Designing a minibinder against a bacterial SnoaL-like domain-containing protein

Target sequence: MKKVLVALFGLVAFYHAHVAADDFDYDAFVKAYYQAQVATQQPDATKEDLEHYLSFLTEDVGNQHFPNAPDDSREPDGKALMRKGMTHYLGGHTEYKAELMSYEVGYNAVVIKHKFSASGKRADGSEFSYAKTALDVLELEAGKVSVIRRYSK

Starting binder: MNFFKAMFKLPEIVNDESKTADESIEEVEAVMKENNIESDLLDEIKEKKEEFKEEYGLSEESLKKLKKIVKTQLQDLLRELFLQLM

In silico complex, binder last:
Amino acid sequence: MKKVLVALFGLVAFYHAHVAADDFDYDAFVKAYYQAQVATQQPDATKEDLEHYLSFLTEDVGNQHFPNAPDDSREPDGKALMRKGMTHYLGGHTEYKAELMSYEVGYNAVVIKHKFSASGKRADGSEFSYAKTALDVLELEAGKVSVIRRYSK
Amino acid sequence: MNFFKAMFKLPEIVNDESKTADESIEEVEAVMKENNIESDLLDEIKEKKEEFKEEYGLSEESLKKLKKIVKTQLQDLLRELFLQLM
Repeated sequence: MKKVLVALFGLVAFYHAHVAADDFDYDAFVKAYYQAQVATQQPDATKEDLEHYLSFLTEDVGNQHFPNAPDDSREPDGKALMRKGMTHYLGGHTEYKAELMSYEVGYNAVVIKHKFSASGKRADGSEFSYAKTALDVLELEAGKVSVIRRYSK
Repeated sequence: MNFFKAMFKLPEIVNDESKTADESIEEVEAVMKENNIESDLLDEIKEKKEEFKEEYGLSEESLKKLKKIVKTQLQDLLRELFLQLM
């Protein structure tokens, strides 16, 4: 009797967890995630914008930039390292334009194709600019990004 | 190695006051090559360094000035790299 009740309770708990995972709104996630990422790149980006973006990530998030930094390992200080780097250069663009071109979603995976162009100023007052097309592959864990893989040229 | 851990090697090189302009550029370039990072700005910095040496010579005073100029240029490079790769 008790063993059967425990098995039924465990099955129900597993079913509810599975259903909740299957009901994840990937479209809302992608739009919110991308909007938060782009906000960190704006000329008027704030530390609050950065913390909002970082709230999408696990504490140990892996962050790969292929081919520049191909290691995608998760490490205990992954988010802290991202915060440190991004804080230092926050507001470094004079202009940032972004376009979400397309995305594909699946079981705990998100793929975002996007392009962006940006400009900024050097210490001598001259301008720099760049434009890229990138593919961001995100692994999710409990509704947060656990690994970021960016592919760009 | 985690992307940000790799990128944080660059500020350590640039902020090391014991390095010459040549040493700083060489070490920054080595880190960039190790991570498959390319930059037209690095190529420009290398070219301007050689132009400076040709125009002003290699005196202790000229090399000290060159070191300051190169440090500022490498700081611009770091900023552009971080902005582009985040």

All structures and outcomes here come from a structural model, so treat them as plausible predictions that no experiment has checked.

1. The first candidate is N36L/E80L/F82L. Binder loop residue N36 grazes target P67 and N68. On helix 4, E80 forms a salt bridge with target R122 and rests on F128, while F82 covers target G85 and Y89. The combination is predicted to destabilize the complex severely, and no reliable pose emerges. Losing a charge pair and an aromatic ring together could explain this.

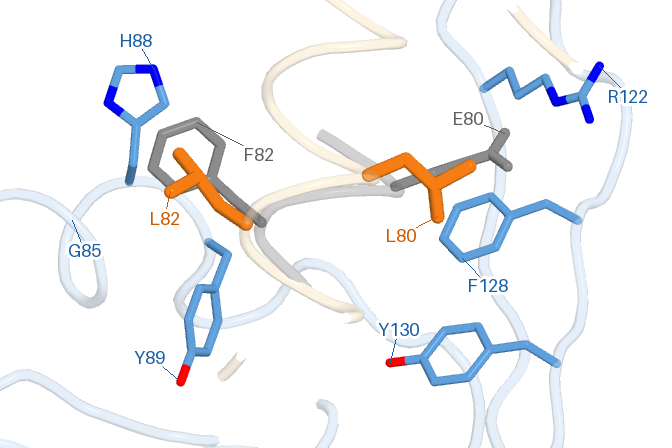
F82L and E80L near target G85, Y89, R122 and F128, with old side chains gray, new ones orange and target residues blue. These views use one predicted model apiece and draw its polar contacts as dashes; the text follows the consensus of the predictions, so the two can differ.

2. E60P/R79M changes helix 4, where E60 has no lasting target contact and R79 lies against target Y89 and hydrogen-bonds to the K121 backbone. It ranks about level with the parent, which stays. M79 trades the hydrogen bond for contact with target F128, so nonpolar packing may compensate here.

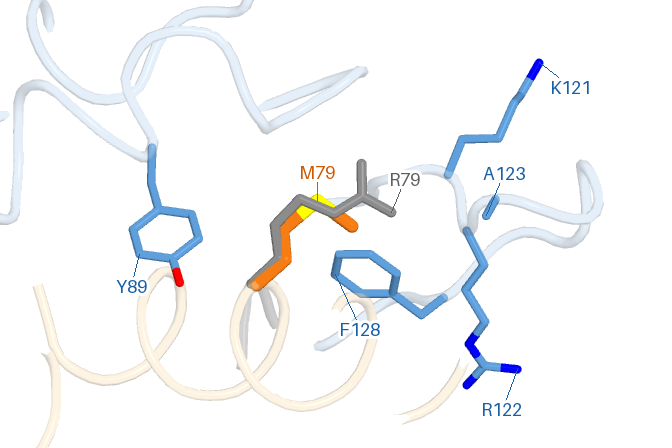
R79M beside target Y89, K121 and F128.

3. L41Y/R79K/L83F alters R79 again, along with L41 on helix 3, which touches target R122, and L83 on helix 4, which sits among target Y89, G92, H93 and F128 and hydrogen-bonds through its backbone to Y130. The modelled interface improves, making this the new parent. Y41 still meets target R122, and K79 keeps arginine's contacts while adding F128. F83 packs against target Y130 in place of the hydrogen bond. A ring plausibly suits this aromatic patch, though the credit can't be divided.

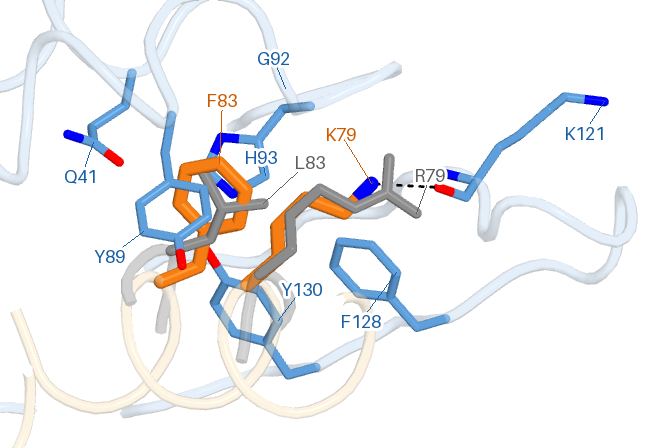
L83F and R79K among target Y89, H93, K121, F128 and Y130.

4. D76P/E80D/F82M falls entirely on helix 4. D76 touches target R122 and hydrogen-bonds to the A123 backbone, E80 pairs with R122, and F82 now covers target G85, M86 and Y89. By the model, this candidate is far less likely to bind, and its placement is uncertain. Proline may distort the helix, aspartate shortens the acid's reach, and methionine lacks a flat face.

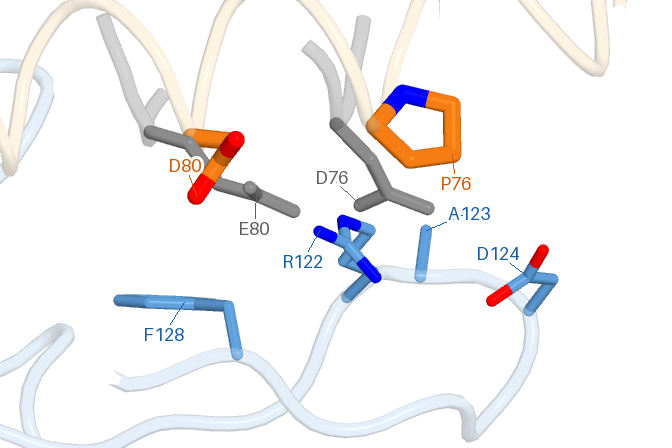
D76P and E80D near target R122, A123 and F128.

5. Next is D76L/L78I/F83Y, again on helix 4. D76 adjoins target R122 and A123, L78 only brushes Y89, and F83 occupies the patch around H93 and F128. It ranks far lower, without a dependable pose. A buried hydroxyl at 83 or a β-branched residue within the helix could be costly, but neither is tested alone.

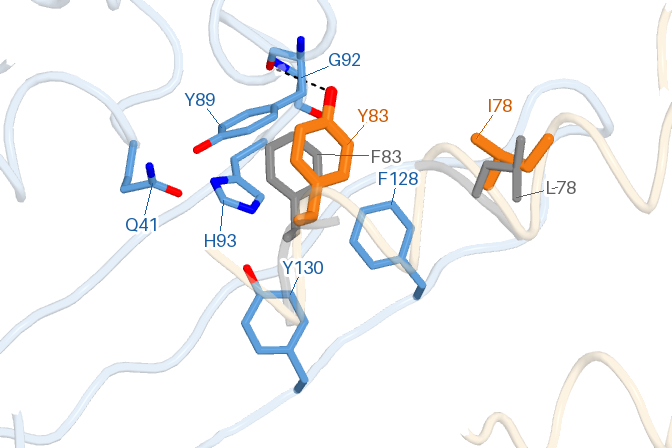
F83Y and L78I near target Y89, H93, F128 and Y130.

6. In N2K/D76Q/M86D, N2 on helix 1 skims target D71, and D76 borders R122 and A123. The binder's terminal M86 packs against target H65 and M86, its backbone bonding to R150. The substitutions are predicted to impair binding substantially. K2 gains a backbone hydrogen bond to target D71, Q76 retains only R122, and D86 hydrogen-bonds to Q41, Y89 and H65. Those bonds may not repay the cost of putting a charge in methionine's partly nonpolar site.

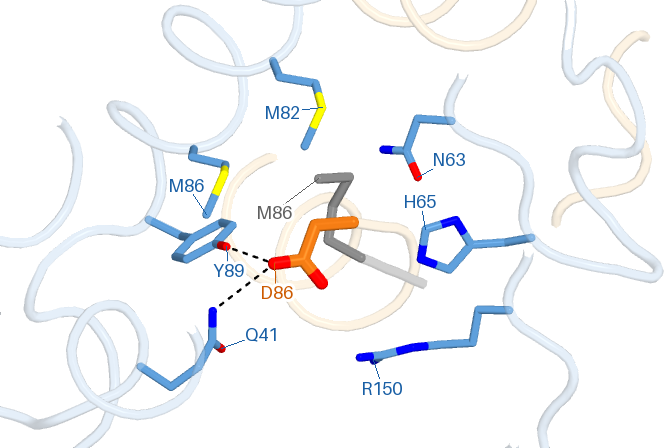
M86D among target Q41, H65, M86, Y89 and R150.

7. F82E/L85E puts two acids on helix 4. F82 lies over target G85, M86 and Y89, while L85 touches N68 and bonds through its backbone to H65. The candidate is predicted to destabilize the complex badly, and the model cannot place it with confidence. Stripping water from a carboxylate on the nonpolar surface under position 82 is a likely penalty.

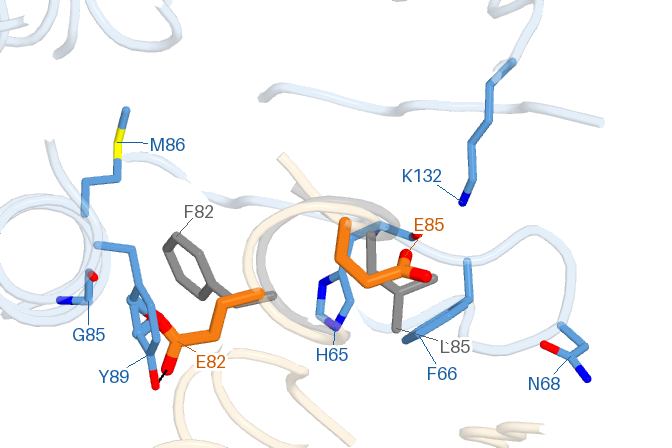
F82E and L85E near target H65, N68, G85 and Y89.

8. E80K/F83M replaces the salt-bridge partner of target R122 and the ring beside target H93, F128 and Y130. It ranks well below the parent and yields no trustworthy pose. Lysine would face a like charge on R122, which may matter more than the nonpolar swap at 83.

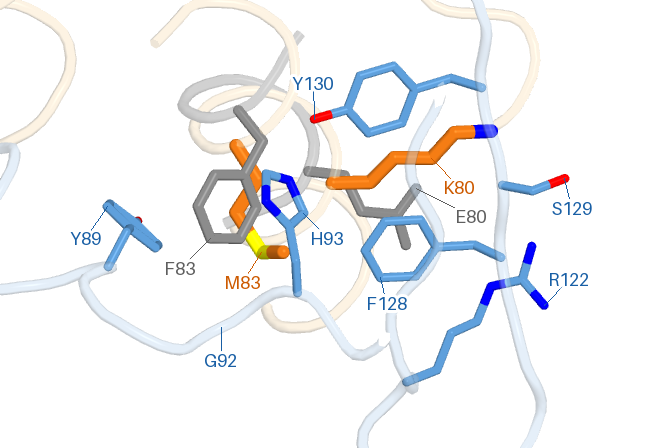
F83M and E80K near target H93, R122, F128 and Y130.

9. E80R/L85F changes the same acid, plus the leucine beside target H65 and N68. The model finds binding much less likely, with no settled pose. Arginine offers hydrogen-bond donors where target R122 needs an acceptor, so the charge reversal is again suspect, although F85 may contribute.

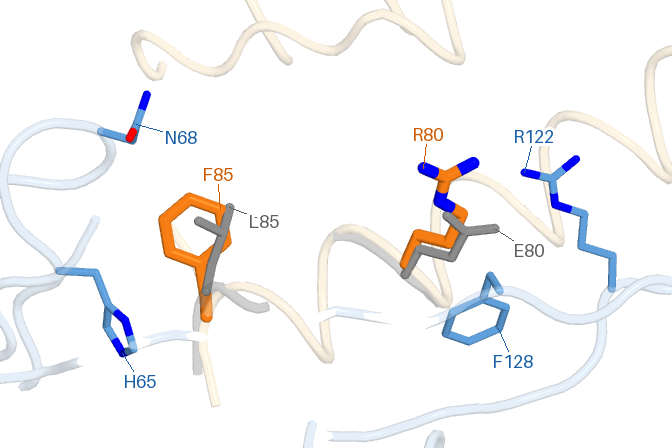
L85F and E80R near target H65, N68, R122 and F128.

10. With K79R/F82H, the affected residues are K79, against target Y89, F128 and the K121 backbone, and F82, over G85, M86 and Y89. The modelled interface deteriorates sharply. R79 loses target F128, and H82 loses G85. Glycine leaves an exposed stretch of helix surface that phenylalanine probably covers better than a smaller, polar ring.

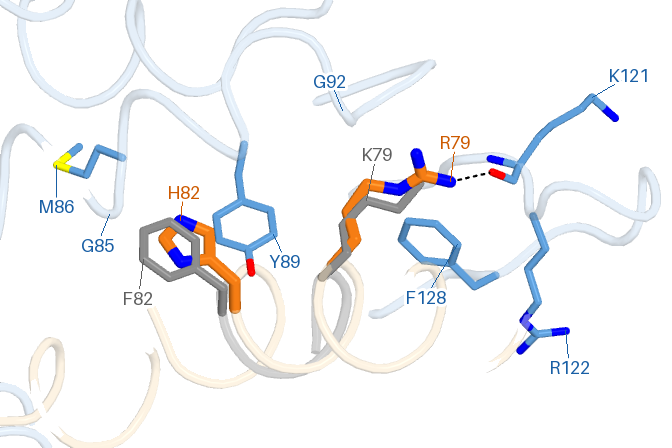
K79R and F82H beside target G85, M86, Y89 and F128.

11. P11Q/E51A changes positions on helices 1 and 3, neither in steady contact with the target. It is predicted to stabilize the complex greatly and becomes the parent. Q11 hydrogen-bonds to target Y89, while A51 stays clear of the interface. Nearby, binder F4 reaches target G85 and binder M7 reaches Y89. Removing proline may let helix 1 settle more closely, though A51 could help indirectly.

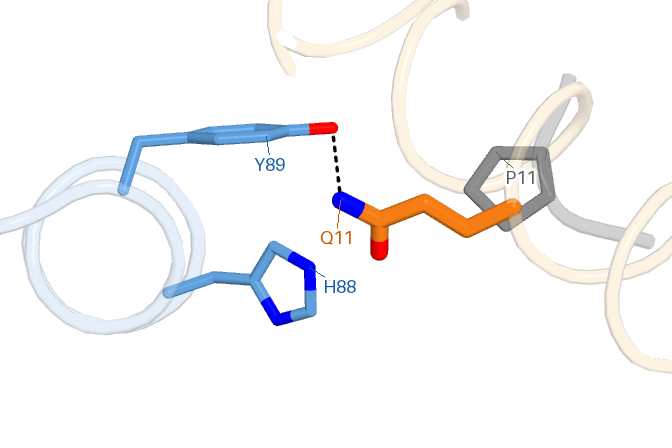
P11Q beside target H88 and Y89.

12. N2K/L78S alters two marginal contacts: N2 skims target N63, D71 and L81, and L78 grazes Y89. The ranking hardly moves, and the parent is kept. K2 touches target A69, and S78 remains peripheral. Binder M1 gains packing at target V61, G62 and N63 while binder F4 and K5 leave L81, perhaps an even exchange.

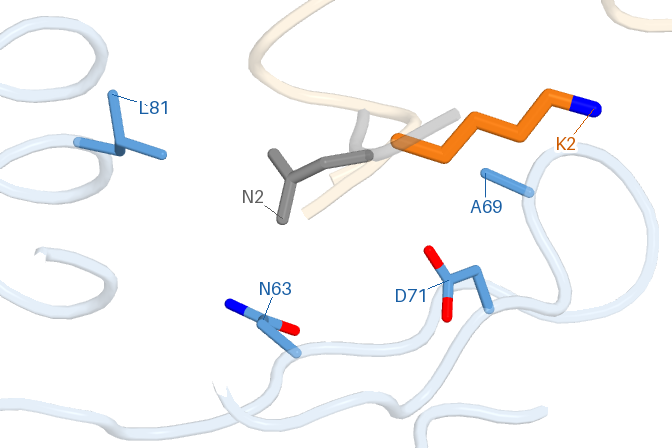
N2K near target N63, A69, D71 and L81.

13. Q11L/L85Q concerns the side chain bonded to target Y89 and the residue whose backbone bonds to H65. This candidate is predicted to impair binding. L11 rests on target H88 without the Y89 bond, whereas Q85 preserves the H65 bond. Leucine also suits helices, so glutamine's amide may matter in itself, but the change at 85 clouds that inference.

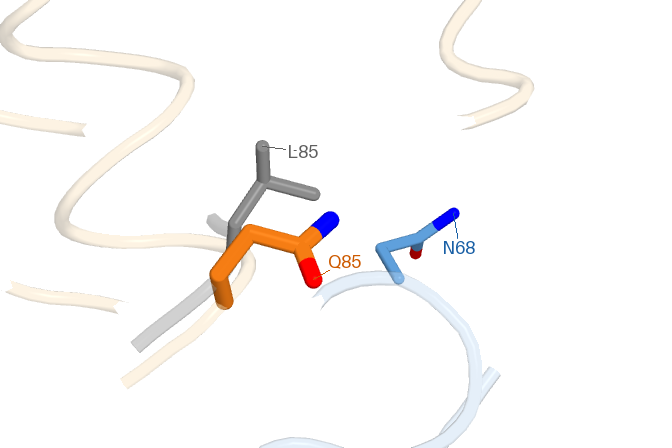
L85Q next to target N68.

14. N2E/F3L/M7I reworks helix 1, where N2 is only lightly engaged, F3 lies on target H65 and A69, and M7 on Y89. It ranks higher and takes over as parent. L3 and I7 preserve those contacts. E2 packs against target A69 and D71 and hydrogen-bonds to the D71 backbone, despite the nearby like charge. Binder M1 gains packing on target V61 and N63, plus a backbone-to-backbone hydrogen bond with N63. A better-seated N-terminus may explain the gain.

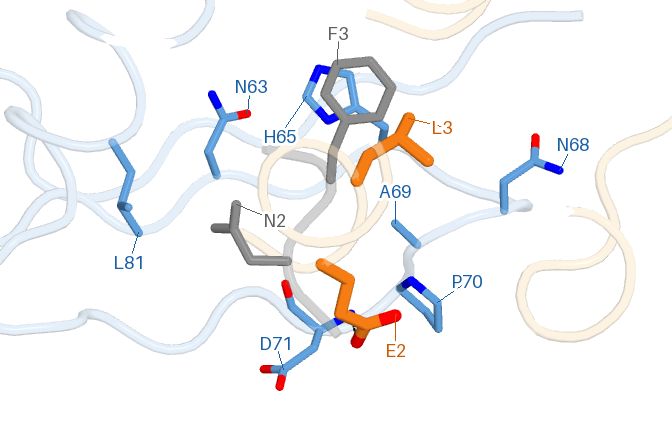
N2E and F3L near target N63, H65, A69 and D71.

15. K79W/F82L/M86Y swaps K79 and F82, both against target Y89, and the binder's last residue, whose backbone bonds to target H65 and R150. By the model, it is much less likely to bind. W79 merely brushes target H88, L82 keeps only G85, and Y86 packs on target M82, M86 and Y89. Binder I7 and Q11 also lose target Y89, suggesting that the arrangement around that tyrosine is disrupted.

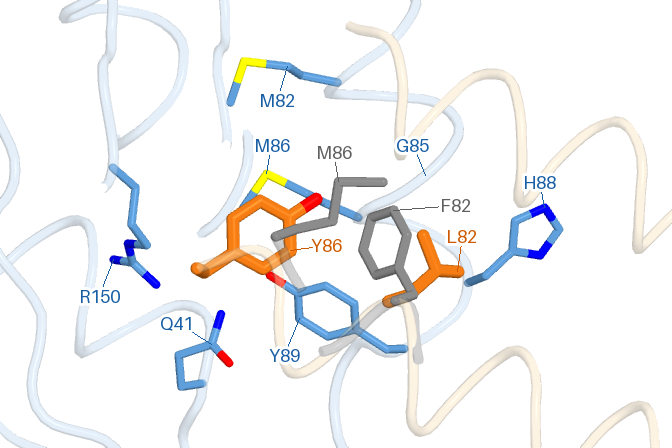
M86Y and F82L near target M82, G85, M86 and Y89, with the old binder laid onto the new pose.

16. K48Y/D76E changes a helix 3 lysine that grazes target D124 and the aspartate beside R122 and A123. Predicted binding is essentially unchanged, so the parent stands. Y48 makes no lasting contact. E76 packs against both target residues without the A123 hydrogen bond, which therefore seems dispensable when an acid remains near R122.

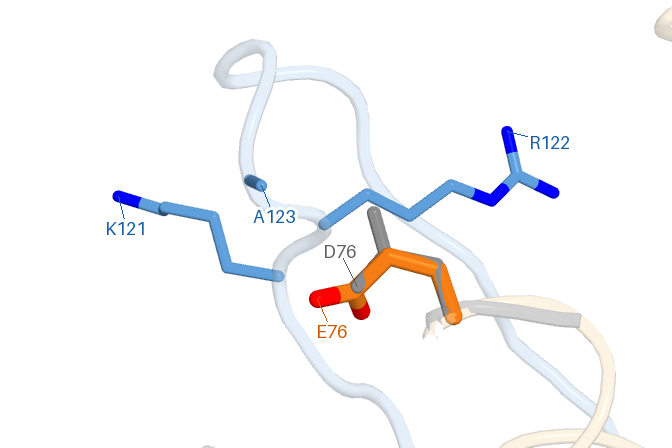
D76E beside target K121, R122 and A123.

17. In Y41F/F83L/Q84M, Y41 touches target R122, F83 fills the aromatic patch, and its neighbor Q84 lies on target Y130 and bonds through its backbone to K132. The candidate ranks about the same and is not carried forward. F41 keeps target R122, and M84 keeps Y130 only. L83 gives up packing on target Y89 and Y130 but regains its backbone bond to Y130. Leucine appears adequate here, and the hydroxyl at 41 unnecessary.

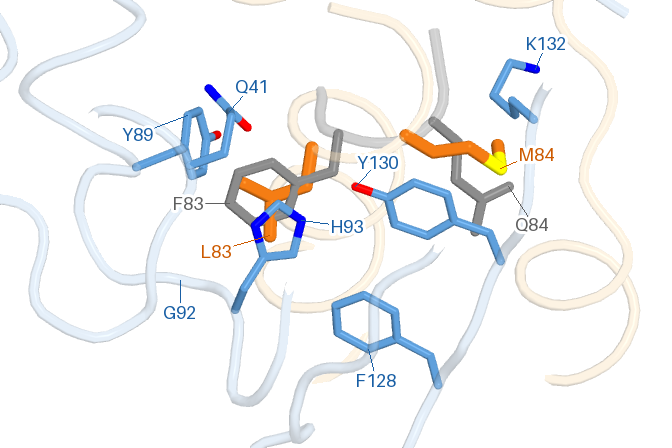
F83L and Q84M near target Y89, H93, F128, Y130 and K132.

18. K5F/E80F/F83Q replaces K5 on helix 1, salt-bridged to target E75, along with E80, paired with R122, and the F83 ring. The modelled interface deteriorates markedly. F5 finds target L81 and F80 lies on F128 and Y130, but both salt bridges are gone. Q83 loses target Y89, G92 and F128. The new aromatic contacts apparently cannot offset these combined losses.

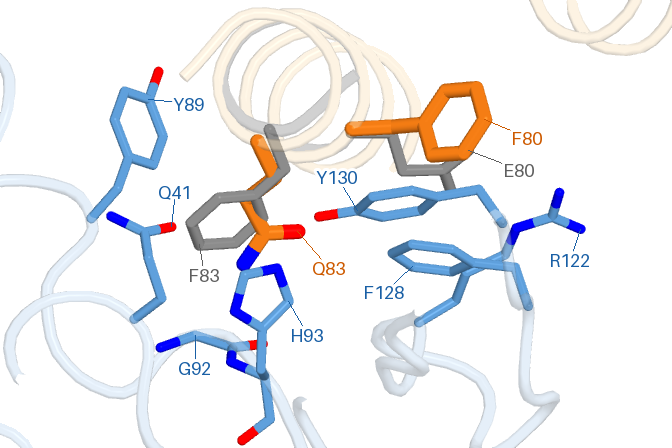
F83Q and E80F among target Y89, H93, R122, F128 and Y130.

19. M1R/F82V changes the binder's first residue, nestled among target V61, N63, E75, G78, L81 and M82, and the ring over G85, M86 and Y89. It is predicted to destabilize the complex considerably. R1 keeps the backbone bond to target N63 and forms a salt bridge with D77, but loses most of methionine's packing. V82 reaches only target Y89. Both sites probably need more nonpolar coverage.

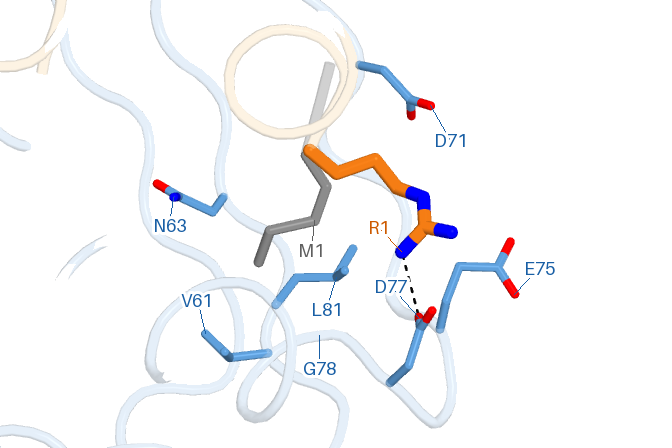
M1R near target V61, N63, E75, D77 and L81.

The best design overall is candidate 14, which ranks far above the start and has a confidently modelled interface. It carries N2E/F3L/M7I/P11Q/L41Y/E51A/R79K/L83F.

Final binder: MELFKAIFKLQEIVNDESKTADESIEEVEAVMKENNIESDYLDEIKEKKEAFKEEYGLSEESLKKLKKIVKTQLQDLLKELFFQLM

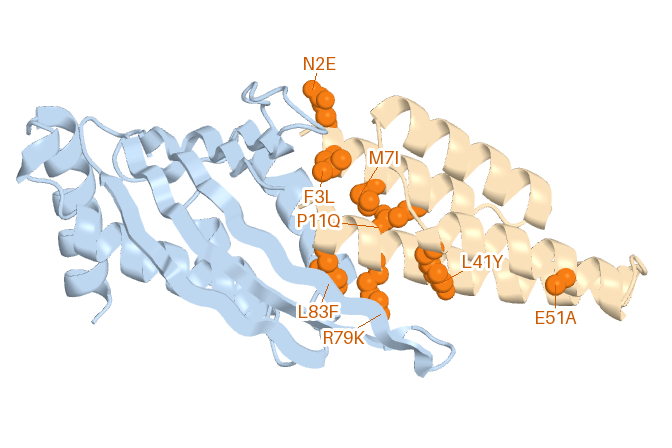
The final complex, with the target pale blue, the binder pale orange and side chains that differ from the start as orange spheres.

The predictions favor a binder that surrounds target Y89 with helices 1 and 4. On helix 4, they favor phenylalanine at 82 over target G85 and M86, glutamate at 80 facing R122, and phenylalanine or leucine at 83 against H93 and F128. An acid at 76 and lysine at 79 support these, and a nonpolar residue at 41 rests on target R122.

At the N-terminal end, the model prefers methionine at 1 in the site around target V61 and L81, nonpolar residues at 3, 4, 7 and 8, lysine at 5 opposite target E75, and glutamine at 11 to hydrogen-bond with Y89.

The main things to avoid are replacing binder E80 or F82, putting polar groups at 83, swapping either terminal methionine for a charged residue, and placing proline in the contacting helices. Every candidate that changes E80 or F82 ranks far lower, though each carries other substitutions too, so these preferences remain inferences from combined changes.